# Reworking an antibody Fv against an archease domain

Our target was an archease domain-containing protein from an unclassified member of candidate division Zixibacteria: MKRAEFRFEIVEDLASADFIFDAYGRTLEDLFKACATACFTAITEIERVEPSKEYNLMVDGEDQNELLYNYIAELIYLKDTEKSFFSYFEIHIAEDKKSLTSIVKGEPISYDKHVIKTDVKAVTHHRLNITERDGEFVTRMVLDL

Our starting binder was this antibody Fv: VH: EVQLVESGGGLVQPGGSLRLSCAASGLTYRNYDMRWVRQAPGKGLEWVSLIIPSGDTNYADSVKGRFIISRHNSKNILYLQMNSLRAEDTAVYFCARFRPYKGLDVWGQGTAVTVSA VL: DIQLTQSPSFLSASVGDRVTITCRASQGIYDKFAWYQQKPGRAPKLLIYAAFFSSSGVPSRFSGSGSGTVFTLTISSLQPEDFATYYCQQNLGLELTFGQGTKLEIK

A model of the two together, with the target as the first chain:
């Protein structure tokens, strides 16, 4: 069987109100896509979000962990300022892993169309550590609700 | 490299008006959340106003209704129109770029405004 | 309105000392928090963001910690160029607030 390009698994948290997941990607870009997708799956039913409006992002950081934190934080900010949900994430990470560009697509929030599950207020850098296992990238991410 | 340069400061009487400008190189204002921050002589930093990429604006209560932030996208200039100036508006005014994951990562050198009779 | 209170307001120290500056928020702000350095006659410079990450070019002797309501900036071994005023800042919402500042002087 072929492995999926990316996936994520929600971690049942018995002691915390936060949203915790493990994300996997065959490339670093796929890992970032997994994290973005997991974030918006926590927020809404992502399959109901049409990728009709495009946003272009540029994000920087000193290493891949910082870069991931900064990317997800930018998406949460964009959600709040554009009052929109997103369902499409294209990411291109520079060779030195200190910058990325991203095409993000989604649409304005419509309470007649979209399901509101929870609000994600922040991402935490606590214990954020991207590793490589068996030819894929892995991280655990914690979202503050 | 991103550089911000403020201009338009000076001496003005109470009730007067000034318009500050902030010119940029290496940065397209339309794409960024931009802020004005001021610092009165010998005092700390105070946020004044913001404009985000959508064009939405907001202001500190102390300046609301008197100050207007705007930008000229094709000239790539940020403005702060200051009306009905008061002595307490005396400060150095900085323009700065806001990044959601960093805060204010690029600052101009500041332009001084003195409101005095 | 989120208020930030820095302590101490004033600190006198010698080159080589370890110093810690504390900032307390009036409510939880997660890690939406930054530290700035400002030298006289100059614009502020971002040092630490997200309470933890160093901005580009910041010496490794500067470190940040904390989350929620209490945050610290530590300088592990002061250098002559570190004598400045330090400001904390919260950015949880669109509106920003700053601490009152901590002036660090050479002894």
């Amino acid at each position: 069987m072929k492995r999926a390009e990316f996936r994520f698994e929600i971690v049942e948290d018995l002691a915390s109100a936060d949203f915790i997941f493990d994300a996997y990607g065959r490339t670093l870009e796929d890992l970032f896509k997994a994290c973005a997708t997991a974030c918006f799956t926590a927020i809404t039913e992502i399959e109901r979000v049409e990728p009709s409006k495009e946003y272009n992002l540029m994000v920087d950081g000193e290493d891949q962990n910082e870069l991931l934190y900064n990317y997800i934080a930018e998406l949460i900010y964009l959600k709040d300022t554009e009052k929109s949900f997103f369902s499409y994430f294209e990411i291109h990470i520079a060779e030195d892993k200190k910058s990325l560009t991203s095409i993000v697509k989604g649409e304005p929030i419509s309470y007649d169309k979209h399901v509101i599950k929870t609000d994600v207020k922040a991402v935490t850098h606590h214990r954020l550590n991207i590793t490589e296992r068996d030819g894929e990238f892995v991280t655990r991410m914690v979202l503050d609700l | 490299e991103v550089q911000l340069v403020e201009s338009g400061g000076g001496l003005v009487q109470p009730g007067g008006s000034l318009r500050l400008s902030c010119a940029a190189s290496g940065l397209t204002y339309r794409n960024y959340d931009m802020r004005w921050v001021r610092q009165a002589p010998g005092k700390g930093l105070e946020w004044v106003s913001l404009i985000i990429p959508s064009g939405d604006t907001n202001y500190a209560d102390s300046v609301k209704g008197r100050f207007i932030i705007s930008r000229h996208n094709s000239k790539n200039i940020l403005y702060l129109q200051m009306n009905s100036l008061r002595a307490e508006d005396t400060a150095v005014y900085f323009c700065a770029r806001f990044r959601p994951y960093k805060g204010l990562d690029v600052w101009g050198q500041g332009t001084a405004v003195t409101v005095s009779a | 309105d989120i208020q930030l209170t820095q302590s101490p307001s004033f600190l006198s120290a010698s080159v080589g000392d370890r110093v810690t500056i504390t900032c307390r928020a009036s409510q939880g702000i997660y890690d939406k928090f930054a530290w700035y350095q400002q030298k006289p006659g100059r614009a502020p410079k971002l040092l630490i963001y997200a309470a933890f990450f160093s901005s580009s070019g910041v010496p490794s002797r500067f470190s940040g910690s904390g989350s929620g309501t209490v945050f610290t900036l530590t300088i592990s071994s002061l250098q002559p160029e570190d004598f400045a005023t330090y400001y904390c800042q919260q950015n949880l919402g669109l509106e920003l607030t700053f601490g009152q500042g901590t002036k660090l002087e050479i002894k």

The site had a helical stretch, including Glu66, Tyr69, Asn70, Glu74, Tyr77, Thr81 and Glu82. Flanking it were strands carrying Met58 to Asp60, Lys121 to Thr124 and Asp144, with His125 in a loop.

I number each chain sequentially; residues marked heavy or light are the antibody's, and the rest are the target's. Every structure, and every gain, loss or tie, was computed rather than measured. Each mutant was made from, and compared with, the best design so far: the incumbent.

## Light F52I

Let's begin in CDR-L2, where light Phe52 rested against His125. As I read the prediction, F52I was a non-event for binding, so we kept the starting design.

Isoleucine still touched His125, suggesting that this contact needed no aromatic ring. Nearby, light Asp31 traded its hydrogen bond with Tyr69 for bonds to Thr124 and His125.

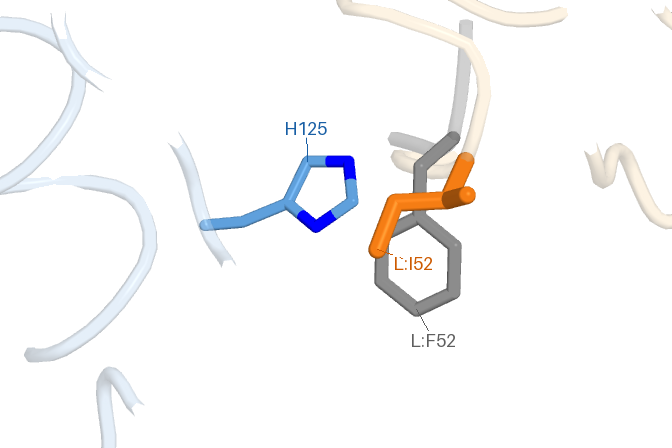
Light F52I beside His125, with the old side chain gray, the new one orange and target residues blue, as in all the close-ups. Only one of the repeated predictions is pictured each time, with dashes for its possible hydrogen bonds; only those that persist from model to model count as bonds in the text.

## Heavy I52A + light D31L + K32F + F53L

Heavy Ile52 leaned on Thr81. Light Asp31 hydrogen-bonded to Tyr69 and touched His125, light Lys32 met Ala122, and light Phe53 covered Glu66, Tyr69 and His125. Against the incumbent, this mutant produced far looser predicted binding.

No reliable complex emerged. Shrinking hydrophobic side chains while removing polar ones could have cost both packing and hydrogen bonding, but I cannot single out a replacement.

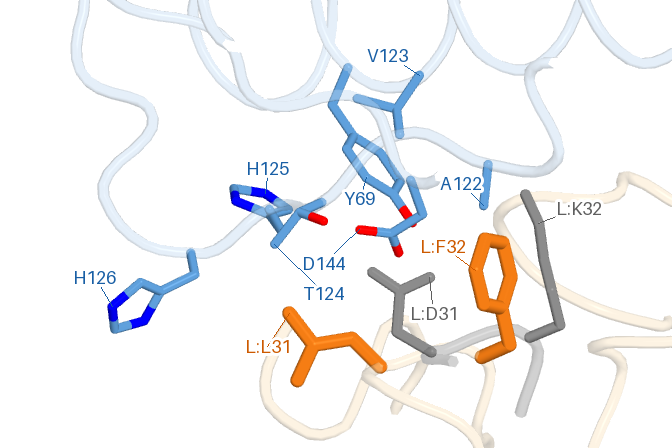
Light D31L + K32F, with target residues including Tyr69, Ala122 and His125.

## Heavy R35D

Heavy Arg35, in CDR-H1, only grazed Tyr77. R35D was expected to lower affinity sharply.

The model could not place this mutant with confidence, and so faint a contact hardly explains that. Perhaps arginine supported the neighbouring loops, or an added negative charge suited this acidic site poorly.

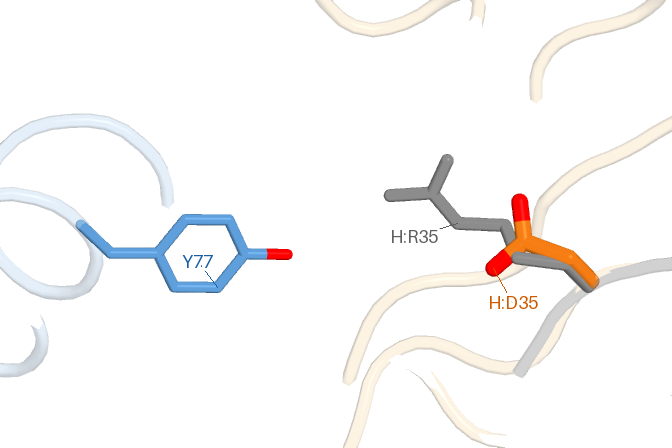
Heavy R35D near Tyr77, laid onto the earlier design's pose.

## Heavy S54N

In CDR-H2, heavy Ser54 scarcely reached Glu82. With S54N, the complex was predicted to form more readily, and this mutant became the incumbent.

Asparagine lay against Glu82 and hydrogen-bonded to it. The longer side chain probably brought a donor within comfortable reach of the carboxylate.

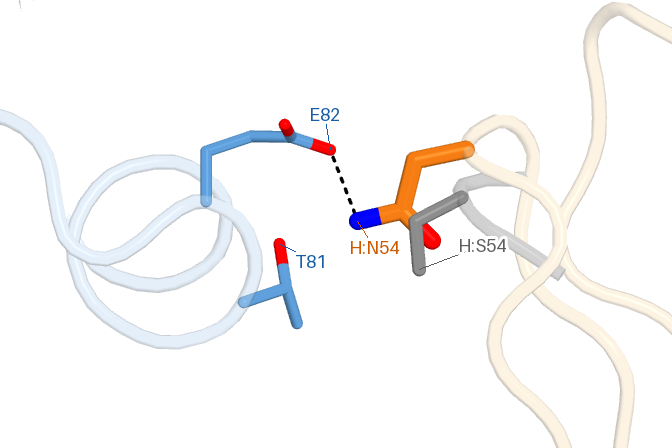
Heavy S54N with Thr81 and Glu82.

## Heavy P100S

Now to CDR-H3, where heavy Pro100 sat against Glu74 and Tyr77. The way I see it, P100S was a predicted gain for binding, and we carried it forward alongside heavy Asn54.

Serine kept the Tyr77 contact and hydrogen-bonded to Glu74. Proline has no donor to offer, so a small hydroxyl-bearing side chain plausibly satisfied the acid without crowding it.

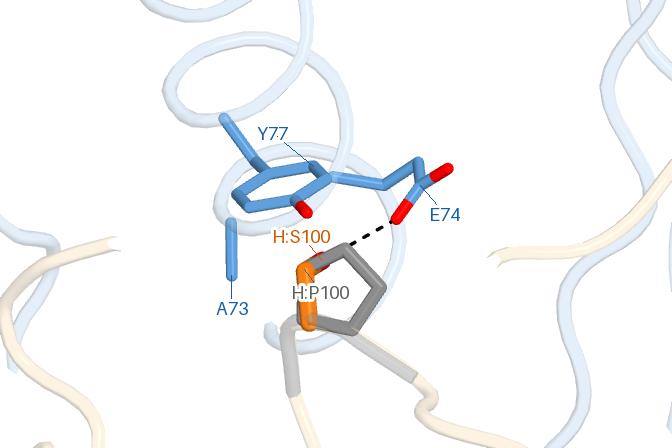
Heavy P100S with Ala73, Glu74 and Tyr77.

## Heavy I52M + F98N + Y101W + light Y30D

Heavy Ile52 touched Thr81, and heavy Phe98 touched Tyr77. Heavy Tyr101 by now lay against Val59, Asn70 and Glu74, hydrogen-bonding to Asp60 and its backbone. Light Tyr30 covered Lys121, Ala122 and Asp144. Together, the replacements gave much looser modelled binding than the incumbent.

There was no trustworthy pose to inspect. Lost aromatic packing, the missing tyrosine hydroxyl on CDR-H3 and a new acid near Asp144 were all possible culprits.

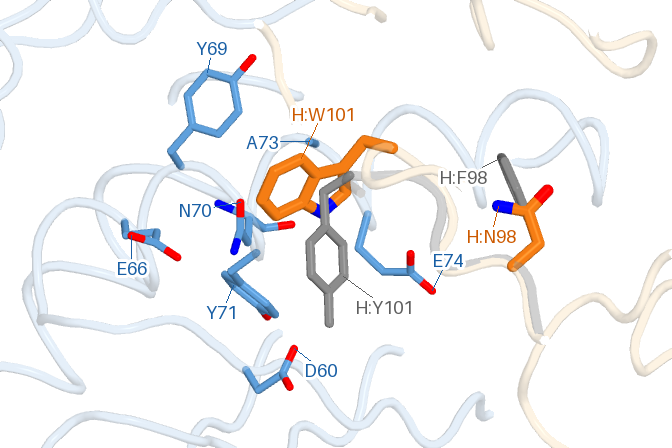
Heavy Y101W + F98N, laid onto the earlier design's pose, with target residues including Asp60, Asn70 and Glu74.

## Heavy I52L

Here heavy Ile52, the partner of Thr81, changed alone. I52L was expected to leave affinity intact, and the incumbent stayed.

Leucine made the same contact. Apparently the threonine accepted either branching pattern in a hydrophobic side chain of this size.

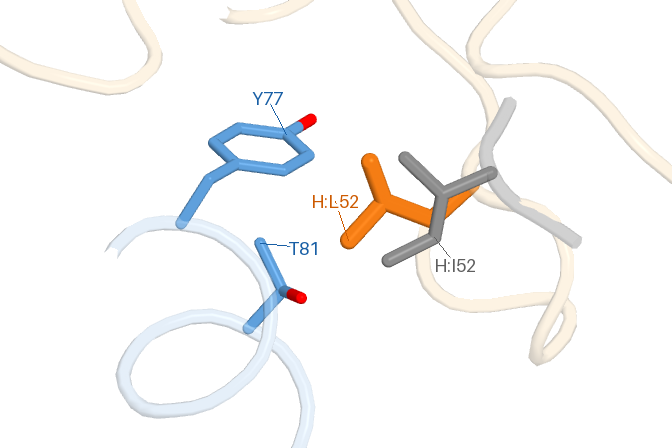
Heavy I52L with Tyr77 and Thr81.

## Light F52I

Light Phe52 still lay on His125 when this replacement came up in the updated background. The complex was predicted to form about as readily as before, so phenylalanine remained.

Isoleucine again met the histidine, evidently an adequate substitute for the ring.

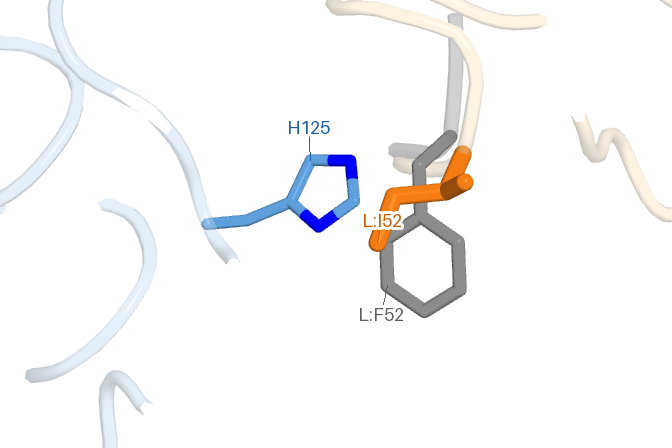
Light F52I next to His125.

## Heavy I52L + light D31E + L92A + E95R

Heavy Ile52 rested on Thr81, while light Asp31 now only brushed Tyr69, Val123, Thr124 and His125. Light Leu92 and Glu95, in CDR-L3, had no lasting target contact. I read this combination as a computed gain for binding, and all its replacements entered the incumbent.

Light Glu31 hydrogen-bonded to Tyr69 and to both the side chain and backbone of His125, while packing against Thr124 and His125. Its neighbour, light Lys32, gained a bond to the Lys121 backbone and contact with Ala122. Heavy Leu52 kept Thr81, and light Ala92 and Arg95 still made no steady contact.

Glutamate's extra reach is my preferred explanation, since heavy I52L alone had been neutral. But D31E was never isolated, and the CDR-L3 replacements could have acted indirectly.

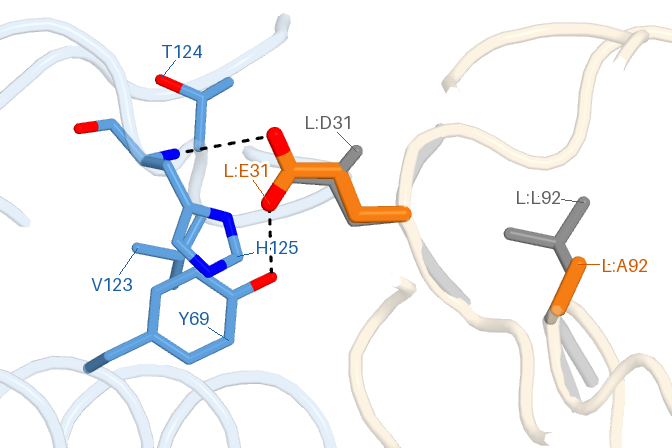
Light D31E + L92A, with Tyr69, Val123, Thr124 and His125.

## Light F52I

With light Glu31 now also engaging His125, light Phe52, which lay against that same histidine, was replaced again. Compared with the incumbent, F52I produced equivalent predicted binding and was not adopted.

The His125 contact persisted, so the new neighbour seemed to create no need for a ring.

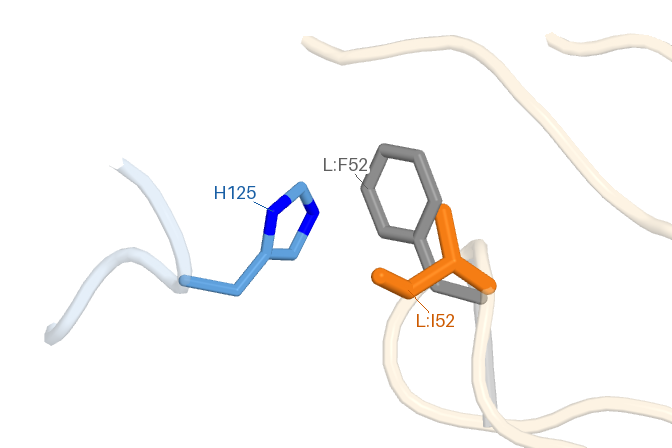
Light F52I and the target's His125.

## Heavy L52V + light Y30R + Y49N + F53E

Heavy Leu52 met Thr81, and light Tyr30 spanned Lys121, Ala122 and Asp144. Light Tyr49, a framework residue, hydrogen-bonded to Glu66 and Asn70, while light Phe53 lay over Glu66 and Tyr69. This set was expected to lower affinity drastically.

The complex could not be modelled convincingly. The light chain had lost broad aromatic surfaces, and light Glu53 may have faced repulsion from Glu66, though the individual effects remained unresolved.

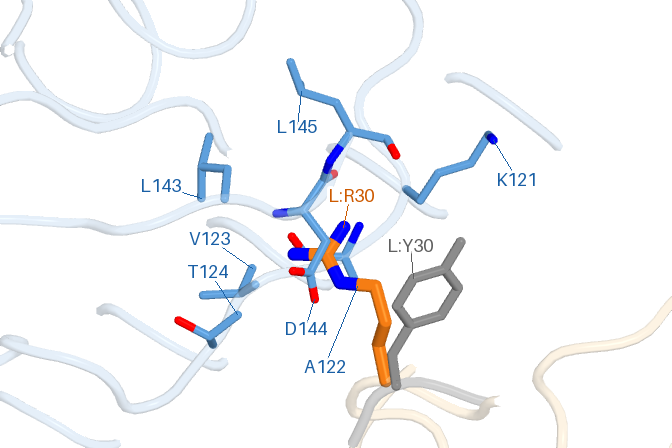
Light Y30R, laid onto the earlier design's pose, with target residues including Lys121, Ala122 and Asp144.

## Heavy N54Q

Heavy Asn54 was hydrogen-bonding to Glu82 and the Thr81 backbone. After N54Q, the complex was predicted to form just about as readily, and we kept asparagine.

Glutamine retained the backbone bond but let go of Glu82. That should make us cautious about crediting Glu82 alone for the earlier gain: an amide reaching this end of the helix may have been enough.

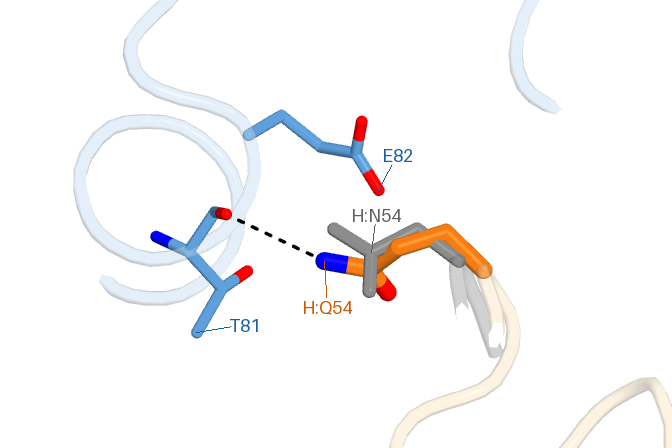
Heavy N54Q with Thr81 and Glu82.

## Heavy Y101V + light A50V + F53Y + L94I

Heavy Tyr101 linked Asp60 with Val59, Asn70 and Glu74. Light Ala50 touched Tyr69, light Phe53 touched Glu66 and Tyr69, and light Leu94 touched Tyr77. To my eye, the prediction showed a heavy loss for binding.

Heavy Val101 reached only Asn70 and Ala73, giving up the Asp60 bonds, and light Ile94 slipped off Tyr77. Light Val50 and Tyr53 kept their predecessors' partners, and light Phe52 picked up Tyr69. I suspect the loss of tyrosine's reach and hydroxyl most, although this mutant cannot prove it.

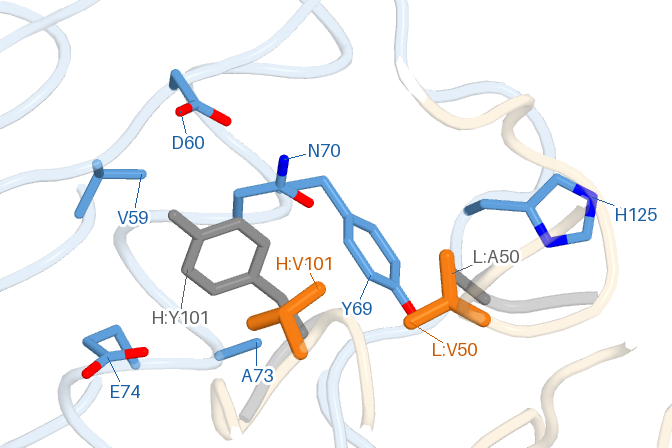
Heavy Y101V + light A50V, with target residues including Asp60, Tyr69, Asn70 and Ala73.

## Heavy L52S + N54R + light A50I + F53R

Heavy Leu52 and Asn54 held Thr81 and Glu82; light Ala50 and Phe53 shared Tyr69, with the phenylalanine also on Glu66. Relative to the incumbent, these replacements produced far looser computed binding.

Heavy Ser52 lost its grip, and heavy Arg54 lay against Tyr55 and Glu82 without the former hydrogen bonds. Light Ile50 stayed on Tyr69, whereas light Arg53 left it and formed a salt bridge with Glu66.

Notice the distant changes too. Heavy Arg99 lost its bond to the Met58 backbone, heavy Lys102 its salt bridge with Asp60, and light Glu31 its bond to Tyr69. Heavy Asp56 also came close to the like-charged Glu82. The replacements together seemed to have unsettled the whole interface.

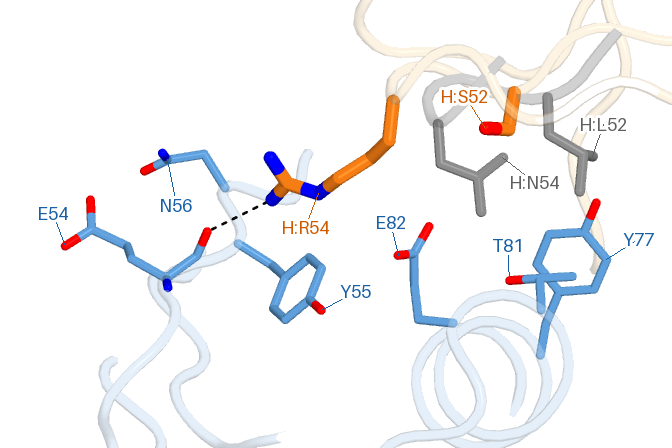
Heavy N54R + L52S, with target residues including Tyr55, Thr81 and Glu82.

## Heavy S100R

Heavy Ser100 hydrogen-bonded to Glu74 and sat against Tyr77. S100R was expected to lower affinity greatly.

Arginine did form a salt bridge with Glu74 and still touched Tyr77. However, heavy Leu52 came off Thr81 and heavy Phe98 came off Tyr77. I infer that a spot which had accommodated proline and serine was too tight for arginine, whatever its charge offered.

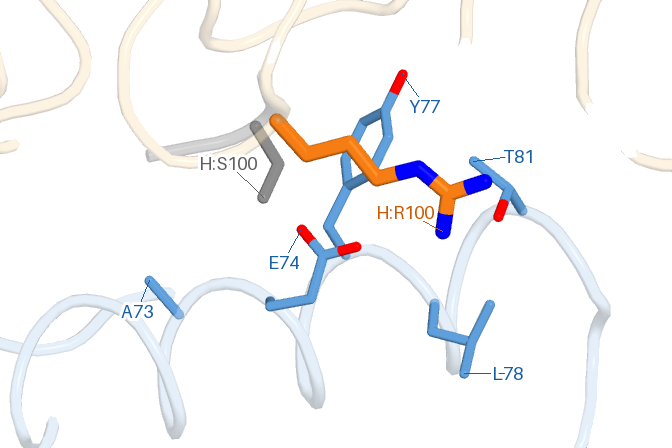
Heavy S100R, with target residues including Glu74, Tyr77 and Thr81.

## Light F52M

We returned to light Phe52 and its contact with His125. With F52M, the complex was predicted to form as readily as the incumbent's, so nothing was carried forward.

Methionine covered His125, although light Tyr49 stopped packing against Glu66. As with isoleucine, a sizeable nonpolar side chain appeared sufficient.

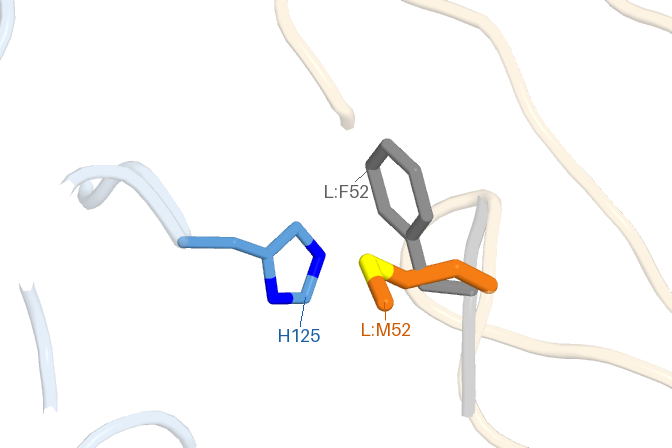
Light F52M beside His125.

## Heavy D33E

Heavy Asp33, in CDR-H1, hydrogen-bonded to Tyr77. The way I see it, D33E made no real difference to predicted binding, and aspartate stayed.

Glutamate kept the bond. Presumably the tyrosine was already within reach, so extra length bought nothing.

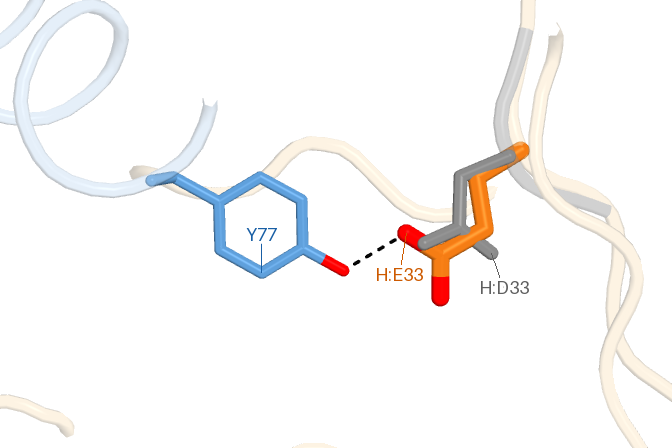
Heavy D33E with Tyr77.

## What this target wanted

The best design carried heavy I52L + S54N + P100S and light D31E + L92A + E95R. It was predicted to bind far better than the start, with a confidently modelled interface.

Here is its sequence: VH: EVQLVESGGGLVQPGGSLRLSCAASGLTYRNYDMRWVRQAPGKGLEWVSLILPNGDTNYADSVKGRFIISRHNSKNILYLQMNSLRAEDTAVYFCARFRSYKGLDVWGQGTAVTVSA VL: DIQLTQSPSFLSASVGDRVTITCRASQGIYEKFAWYQQKPGRAPKLLIYAAFFSSSGVPSRFSGSGSGTVFTLTISSLQPEDFATYYCQQNAGLRLTFGQGTKLEIK

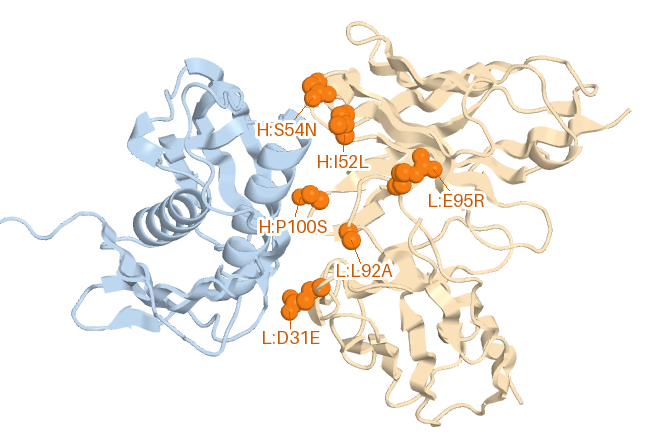
The whole final complex, with the target pale blue, the binder pale orange and side chains that differ from the start as orange spheres.

So what should you take home? The predictions favored polar side chains of suitable length: a small donor at heavy 100 for Glu74, an amide at heavy 54 near Thr81 and Glu82 and, less certainly, glutamate at light 31 for Tyr69 and His125.

They also favored keeping the surrounding contacts. Heavy Arg99, Tyr101 and Lys102 held the strand from Met58 to Asp60. Heavy Phe98, light Leu94 and either acid at heavy 33 engaged Tyr77. Light Tyr30 and Lys32 met Lys121 and Ala122, while light Tyr49, Ala50 and Phe53 covered the helix around Tyr69. Evidence for preserving the aromatics among these came only from combined replacements. There was latitude at heavy 52, which took isoleucine or leucine, and at light 52, which took phenylalanine, isoleucine or methionine.

The predictions argued against aspartate at heavy 35, arginine at heavy 100 and stripping several packing residues at once. Even on this acidic surface, a new salt bridge was a poor trade when the surrounding fit was lost.